Substitutions in a minibinder against a YbaB/EbfC family protein

The site on this YbaB/EbfC DNA-binding family protein from Pseudonocardiaceae poses a problem of mixed chemistry. Leucines and methionines lie along a helix among polar and charged residues, next to a loop and further nonpolar side chains from later in the sequence. A binder has to cover the nonpolar surface while accommodating the polar groups around it. All structures and binding effects described here are computed, not measured.

Target sequence: MTGPEDRRARLEARNAAMREQVDQLMGQLRKQTDQLRDAQAEAAAASAKVSSADGLVTATVDASGALTRLEFAPSAFARSTPEKLGRTATEVVRQASTQVGQRVADIMAPLHEGTPDLADLVEGAPSFRDLLNPNLKPTAPPEAAPPPAQTRPKRPVRDDADDEEPQSWLTGGDSR

Starting binder, 63 residues: DSAFERYKGIGYDELSLEEARRIYRNIRRDYRRAKRSPHFSLVDEWQFRFLLFLARFRIAMLQ

Predicted starting complex, target first:
């Protein structure tokens, strides 16, 4: 049996439960945001420095995969040929790119392991795991060139945002 | 982030249905504009998705 007083009591109880849930969710969000900021800052500062086996060529690559320094030993031109140094430099740069990619992956790995995904616990909640997925994990470097800028991690969000909107609340927005 | 600061202090448990719908529209508008920036980060994306969820959750609770 339900009356107006029962409905008001149920709404007030749901509001109180929501307040508690929002407080918990905002705490979790703050923690995850801080963790993500810290990891991104550390990843952006990452670099790799690799020397060839003979010590004649050393390359340094930054977090974006860009070559920032290429060094030749003082004896390199006496102990090698231009063609051989070119091949060695190419290989050392590829190795440095792989190492920095692995370093970034290591920095990001704890983000995947330390937090249950809220989307698994609350229907409709955003997924932190999906946010982190394919655009943050390092992959094997491209064979030839530095990777292009890959800064679009967020393809699913548009679908989620649009599905909830069109039907009910557009008609209700005009009373003002 | 300034968008998150604008919307984090809202008492979502206290919003009327019309207020929650207005907040949802405002967050969505700000999200669309922010995505155009080359500086839009994963932190920004996470915060907007979360804010949109809170507004939708309130709307669903009131219906």
């Amino acid at each position: 049996m339900t009356g107006p007083e029962d409905r008001r009591a149920r709404l007030e109880a749901r509001n109180a439960a929501m307040r508690e849930q929002v407080d918990q969710l905002m705490g979790q969000l703050r923690k995850q945001t801080d963790q993500l900021r810290d990891a991104q800052a550390e990843a952006a500062a990452a670099s790799a420095k690799v020397s060839s086996a003979d010590g004649l060529v050393t390359a340094t690559v930054d977090a974006s995969g860009a070559l920032t320094r290429l060094e030749f030993a003082p004896s390199a031109f006496a102990r090698s040929t231009p063609e051989k140094l070119g091949r060695t430099a190419t290989e050392v740069v590829r190795q440095a790119s792989t190492q920095v990619g692995q370093r970034v992956a290591d920095i990001m790995a704890p983000l995947h392991e330390g937090t249950p995904d809220l989307a698994d616990l609350v229907e409709g909640a955003p997924s932190f795991r999906d946010l982190l997925n394919p655009n943050l994990k390092p992959t094997a470097p491209p064979e030839a060139a530095p990777p292009p800028a890959q800064t679009r991690p967020k393809r699913p969000v548009r679908d989620d945002a649009d599905d909830e909107e069109p039907q009910s609340w557009l008609t209700g927005g005009d009373s003002r | 982030d300034s968008a998150f600061e604008r919307y984090k202090g809202i008492g979502y448990d206290e919003l009327s249905l019309e207020e929650a719908r207005r907040i949802y529209r405002n967050i969505r508008r700000d999200y669309r504009r922010a995505k155009r920036s080359p500086h839009f980060s994963l932190v920004d994306e996470w915060q907007f998705r979360f804010l949109l969820f809170l507004a939708r959750f309130r709307i669903a609770m009131l219906q």

The binder has three helices and meets the target mainly through the third, with support from its own Phe4 and Asp13. Each mutant is compared with the template, meaning the best design so far. The modelled pose shifts in every mutant that can be placed with confidence, so contacts can change far from a substitution.

The first mutant combines E18K, Y31K and F57K. Binder Glu18 and Tyr31, in helix 2, have no stable target contact, while Phe57 in helix 3 rests on target Met18. The combination is computed to be strongly favorable and becomes the template. Lys57 keeps the Met18 contact and adds a hydrogen bond to target Gln21, whereas Lys18 makes no lasting contact and Lys31 only grazes target Asp162. Lysine's hydrocarbon stem and polar tip plausibly suit this mixed patch, but the gain cannot be assigned to one substitution.

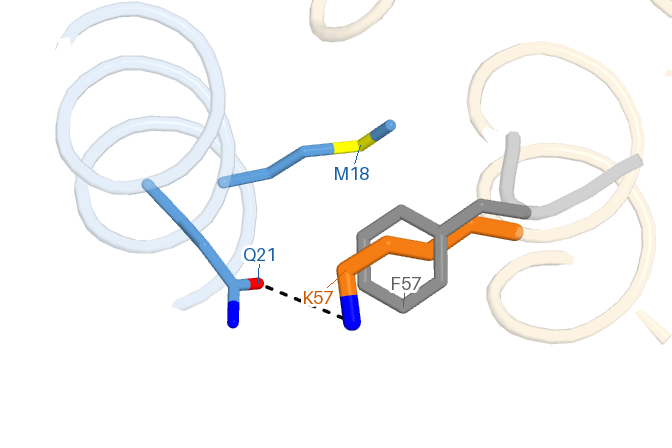
F57K beside target Met18 and Gln21, with the old side chain in gray, the new one in orange and target residues in blue. The close-ups each come from a single predicted structure, whose polar contacts are dashed; only those that persist from model to model count as bonds in the text.

The next mutant carries E14V, R28L and F50H. Binder Glu14 and Arg28 form salt bridges with target Arg19 and Asp162, respectively, and Phe50 lies against target Leu25, Met26, Leu29 and Leu118. This design is far less likely to bind, by the model, and has no reliable placement on the target. Putting polar histidine into a nonpolar cluster is a plausible cause, although both salt bridges are removed at the same time.

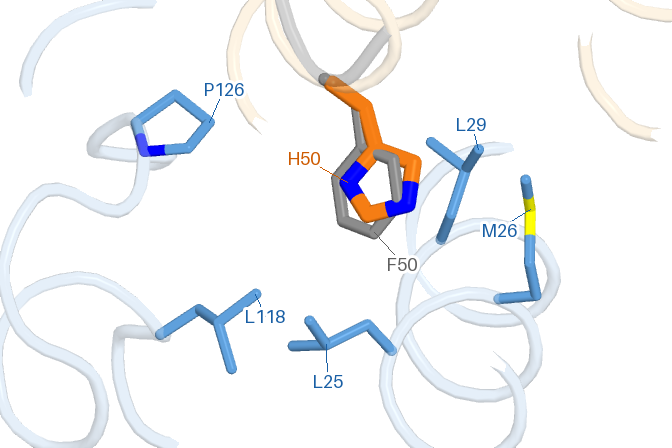
F50H laid onto the earlier design's pose, with target Leu25, Met26, Leu29, Leu118 and Pro126.

K31Y restores the original tyrosine where binder Lys31 brushes target Asp162. The calculation is essentially indifferent, and the template keeps lysine. Tyr31 finds no lasting partner. This suggests that the earlier gain comes from E18K, F57K or both.

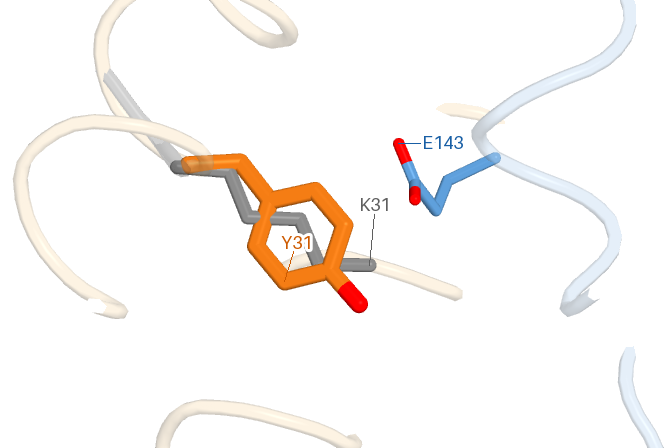
K31Y near target Glu143, with the old binder laid onto the new pose.

R56K exchanges a helix 3 arginine that has no consistent target contact. Predicted binding stays about level. Lys56 is likewise unengaged and preserves the charge. Binder Lys57 loses its contact with target Met18 without evident cost.

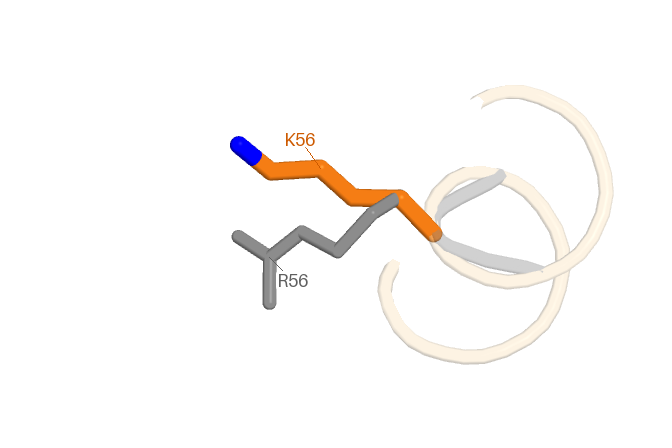
R56K with the old binder laid onto the new pose, and no target residue close enough to draw.

W46Y alters a central residue of helix 3. Binder Trp46 touches target Leu29, Gln32, Leu36, Pro126, Ser127, Phe128 and Leu131, and hydrogen-bonds to Gln32. The substitution is favored by the calculation and is carried forward in the template. Tyr46 gives up Leu36 and Ser127 but reaches Leu118 and retains the hydrogen bond, while binder Phe50 gains target Pro126. The smaller ring may fit better between the target's helix and loop while still offering both a nonpolar face and a polar group.

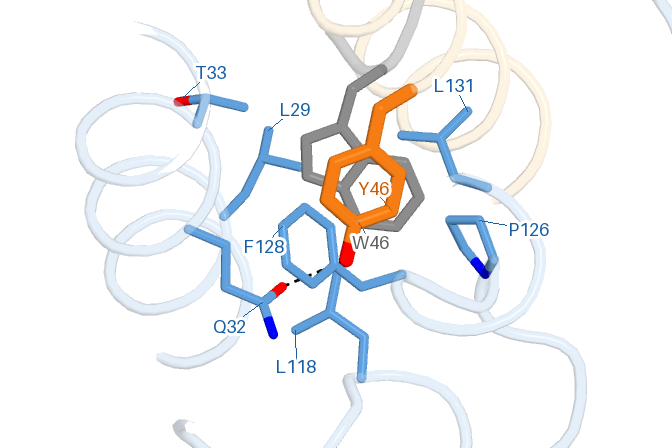
W46Y among target Leu29, Gln32, Leu118, Pro126, Phe128 and Leu131.

R28K, R32H and K57L are tested together. In the current template, binder Arg28 and Arg32 make no persistent contact, and Lys57 engages target Met18 and Gln21. The computed effect is neutral, so none is retained. Leu57 keeps Met18 but loses the hydrogen bond, and His32 remains unengaged. Lys28 forms a salt bridge with target Asp163, to which binder Tyr24 also hydrogen-bonds. Either the Gln21 bond is dispensable or these new contacts offset its loss.

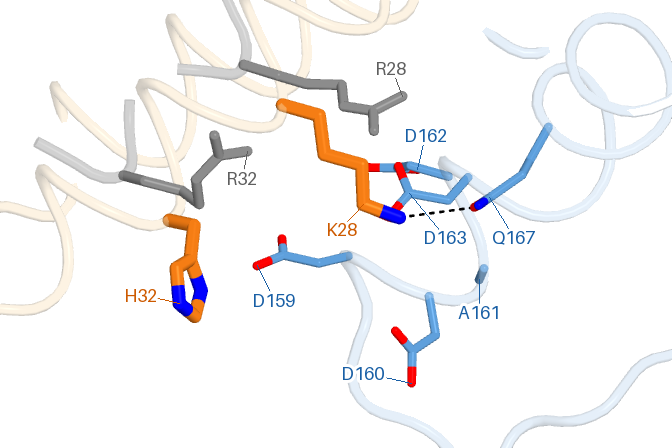
R28K and R32H near the target stretch from Asp159 to Asp163, and Gln167.

Another mutant joins E14I, L54A and R58H. Binder Glu14 now only skims target Arg19, Leu54 covers target Val22, and Arg58 lies on target Met18 while hydrogen-bonding to Asn15. The set is computed to be strongly unfavorable. Ile14 and Ala54 hold no stable contact, His58 keeps only Met18, and binder Asp13 loses its packing on target Asn15, Met18 and Arg19. The shorter side chains at 54 and 58 probably loosen this end of the interface, though their shares cannot be separated.

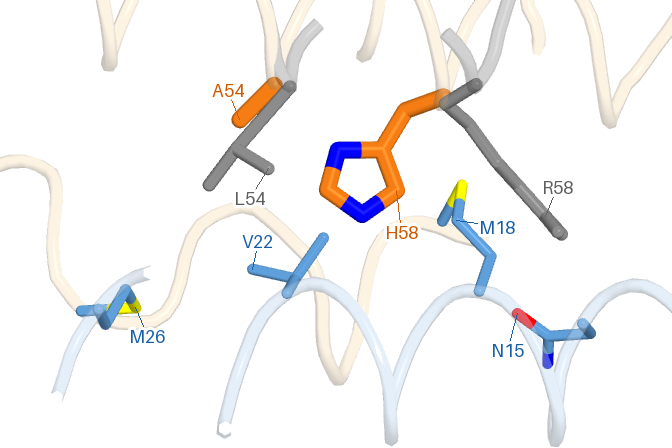
R58H and L54A with target Asn15, Met18, Val22 and Met26.

E14D shortens the binder loop glutamate that sits at the margin of target Arg19. The model registers no appreciable change. Asp14 keeps the charge but makes no regular contact, suggesting that the glancing interaction contributes little.

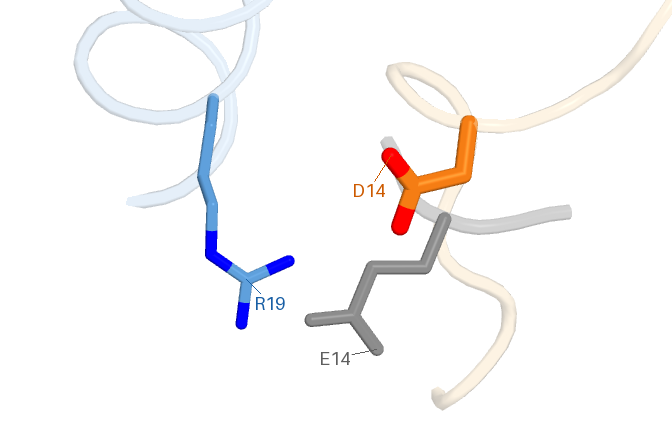
E14D near target Arg19.

F4L, Q47E and R56A span helices 1 and 3. Binder Phe4 rests on target Met26 and Leu29, Gln47 lightly touches target Leu29, Thr33 and Arg37, and Arg56 just reaches target Gly124. The calculation disfavors this mutant. Leu4 and Ala56 have no lasting contacts, while Glu47 settles against Leu29 and Thr33. Lost aromatic packing and a carboxylate beside leucine are both possible costs.

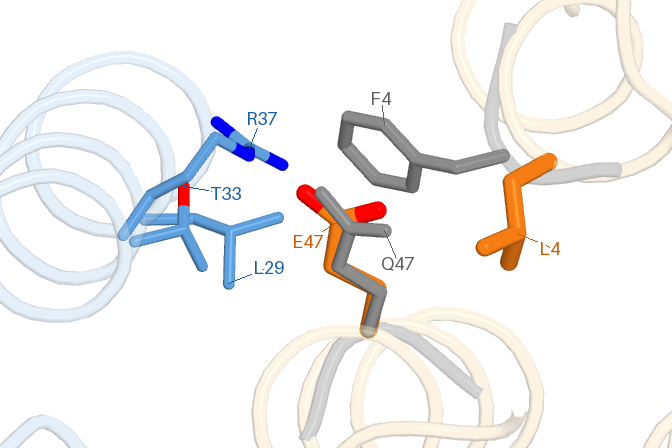
Q47E and F4L with target Leu29, Thr33 and Arg37, the old binder laid onto the new pose.

F4M, R28P and R58M replace binder Phe4 on target Met26 and Leu29, the unengaged Arg28, and Arg58 on target Asn15 and Met18. By the model, the resulting design is much less likely to bind. Met4 preserves the phenylalanine's contacts, but Met58 loses the Asn15 hydrogen bond and scarcely reaches Met18. Binder Lys57 also lets go of target Met18 and Gln21. Pro28 remains out of contact but may distort helix 2, so there is more than one candidate cause.

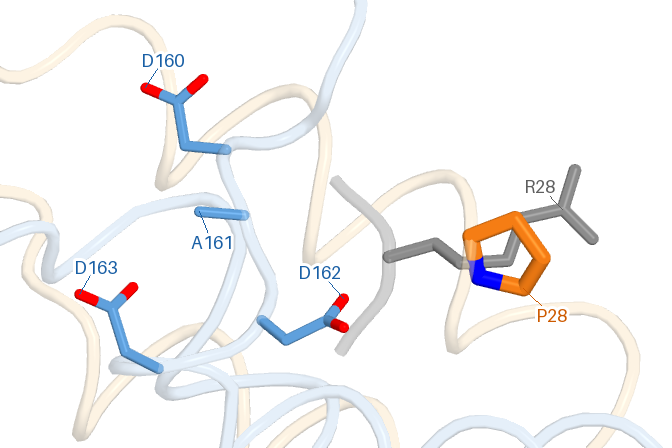
R28P near target Asp160, Ala161, Asp162 and Asp163.

D13W changes a binder loop residue that contacts target Asn15, Met18 and Arg19 and forms a salt bridge with the arginine. The calculation rates it about equal to the template, which keeps aspartate. Trp13 touches the same residues and extends to target Val22. Broader packing may compensate for the lost charge pair.

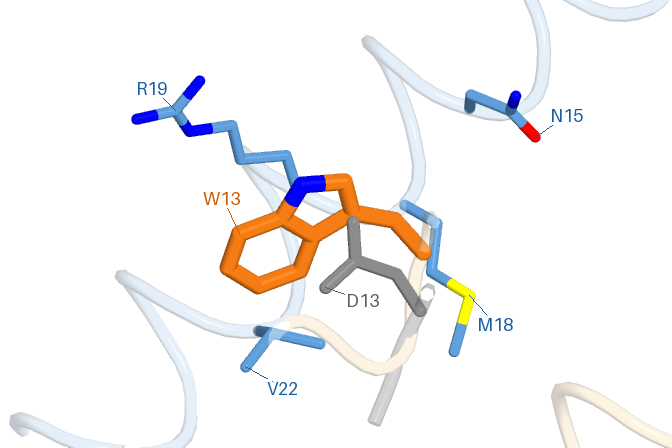
D13W against target Asn15, Met18, Arg19 and Val22.

Y46E replaces the binder tyrosine that lies among target Leu29, Leu118, Pro126, Phe128 and Leu131 and hydrogen-bonds to Gln32. This substitution is computed to be unfavorable. Glu46 retains Leu29, Phe128 and Leu131 and adds Thr33, but loses Gln32, Leu118 and Pro126. Binder Phe50 also loses Pro126. Since tryptophan and tyrosine both fare better, this largely nonpolar pocket appears to prefer an aromatic ring to a carboxylate.

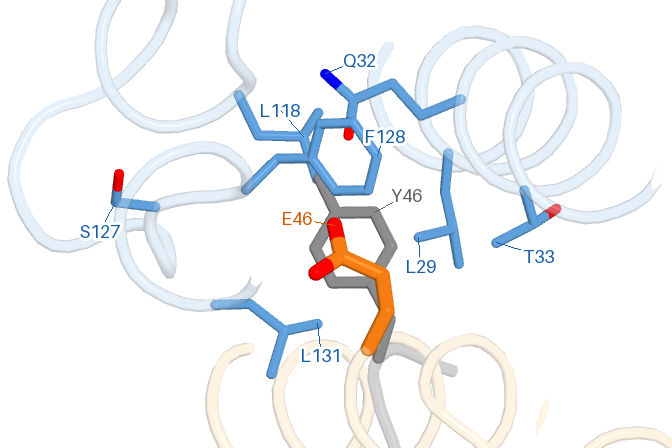
Y46E among target Leu29, Gln32, Thr33, Leu118, Phe128 and Leu131.

Y24W enlarges a helix 2 residue with no regular target partner. The mutant is about as likely to bind as the template, by the model. Trp24 reaches target Ala145 and Pro146, but these contacts lie outside the main site and seem to add little.

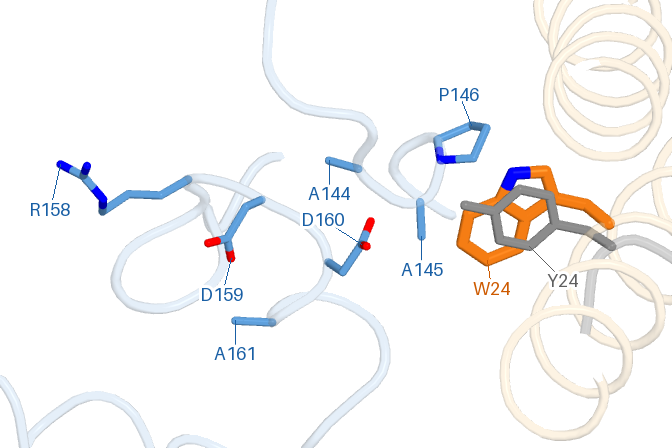
Y24W with nearby target residues, including Ala145 and Pro146.

Y24F, F40I and R56P affect positions with little direct involvement. Binder Tyr24 and the loop residue Phe40 make no stable contact, and Arg56 is at the edge of target Gly124. The mutant is heavily disfavored by the calculation, which cannot place it confidently. The original contacts do not explain this. Proline lacks the backbone NH that a helix needs and may disrupt helix 3, although R56P is not tested alone.

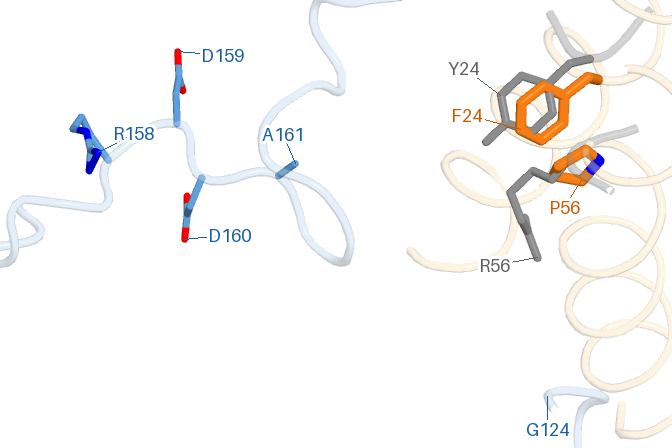
Y24F and R56P with target Gly124 and Arg158 through Ala161.

E14H, R49Y and F50V come next. Binder Glu14 grazes target Arg19, Arg49 lies on target Pro126, and Phe50 spans target Leu25, Met26, Leu29, Leu118 and Pro126. Together they are computed to be highly unfavorable. His14 is unengaged and Tyr49 adds target Leu131, but Val50 retains only Leu29. Valine is probably too small to fill the space left by the ring, although the other substitutions may contribute.

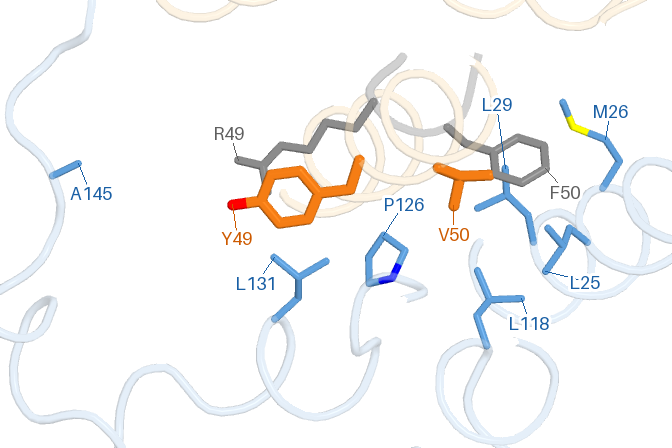
F50V and R49Y with target Leu25, Met26, Leu29, Leu118, Pro126 and Leu131.

E45D, F50Y and F53I all fall in helix 3. Binder Glu45 touches target Leu131, Phe50 occupies the nonpolar cluster, and Phe53 covers target loop residues Val122, Gly124, Ala125 and Pro126. The model makes this mutant far less likely to bind. Asp45 loses its contact and Ile53 keeps only Ala125 and Pro126. Tyr50 gains a hydrogen bond to target Gln32 but loses Met26. Reduced nonpolar coverage may outweigh the new bond, with no single substitution identifiable as the cause.

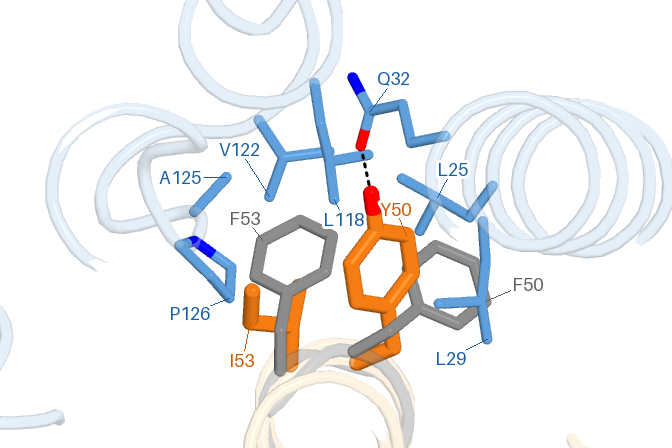
F50Y and F53I with target Leu25, Leu29, Gln32, Leu118, Val122, Ala125 and Pro126.

R58Y alone replaces the binder arginine that hydrogen-bonds to target Asn15 and lies across Met18. The calculation strongly disfavors it. Tyr58 keeps Met18 but lacks the hydrogen bond, and binder Asp13 and Tyr46 lose packing on target Met18 and Gln32, respectively. Histidine and methionine also lack the Asn15 bond, which suggests that arginine's long reach and donor groups help fix the pose.

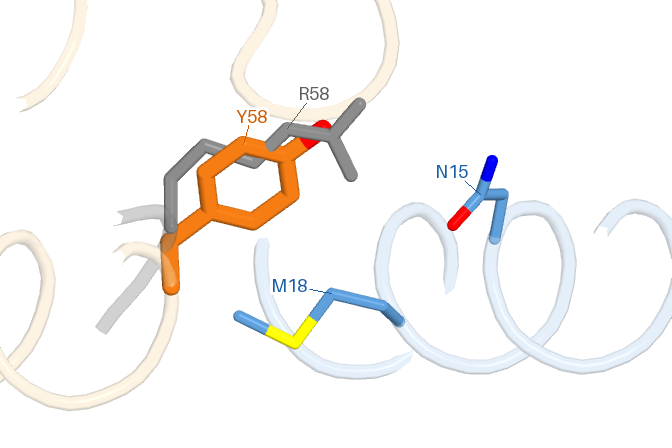
R58Y beside target Asn15 and Met18.

The best design overall carries E18K, Y31K, W46Y and F57K. Its interface is predicted with confidence, and it is far more likely to bind than the starting design, by the model.

Final sequence: DSAFERYKGIGYDELSLKEARRIYRNIRRDKRRAKRSPHFSLVDEYQFRFLLFLARKRIAMLQ

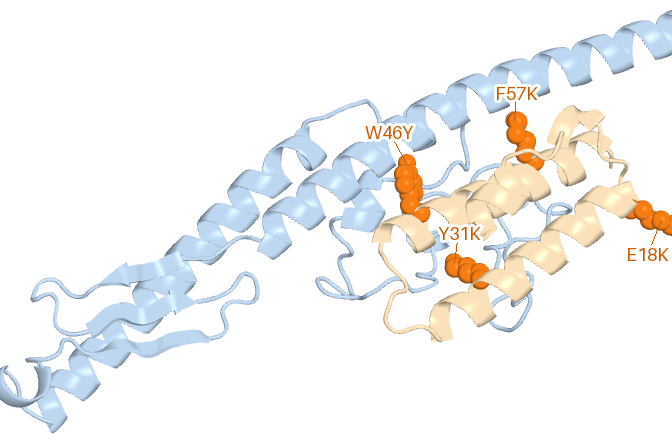
The whole final complex, with the target in pale blue, the binder in pale orange and side chains that differ from the start as orange spheres.

For this target, the predictions favor a helix with an aromatic center and long, polar-tipped side chains toward one end. The clearest preferences are for tyrosine at binder position 46, filling the pocket beside target Leu29 and bonding to Gln32, and arginine at 58, reaching target Asn15 across Met18. Evidence from combined substitutions supports keeping binder Phe50 on the leucine-rich cluster, Phe53 on the target loop, Leu54 on target Val22 and Phe4 on target Met26 and Leu29. Lysine suits position 57, although leucine is tolerated in one combination, and position 13 accepts aspartate or tryptophan. Extra contacts from helix 2 bring no clear predicted benefit. The calculations argue against a carboxylate at 46 and loss of the hydrogen bond at 58 and, less directly, against smaller or more polar residues in the nonpolar center and prolines within helices.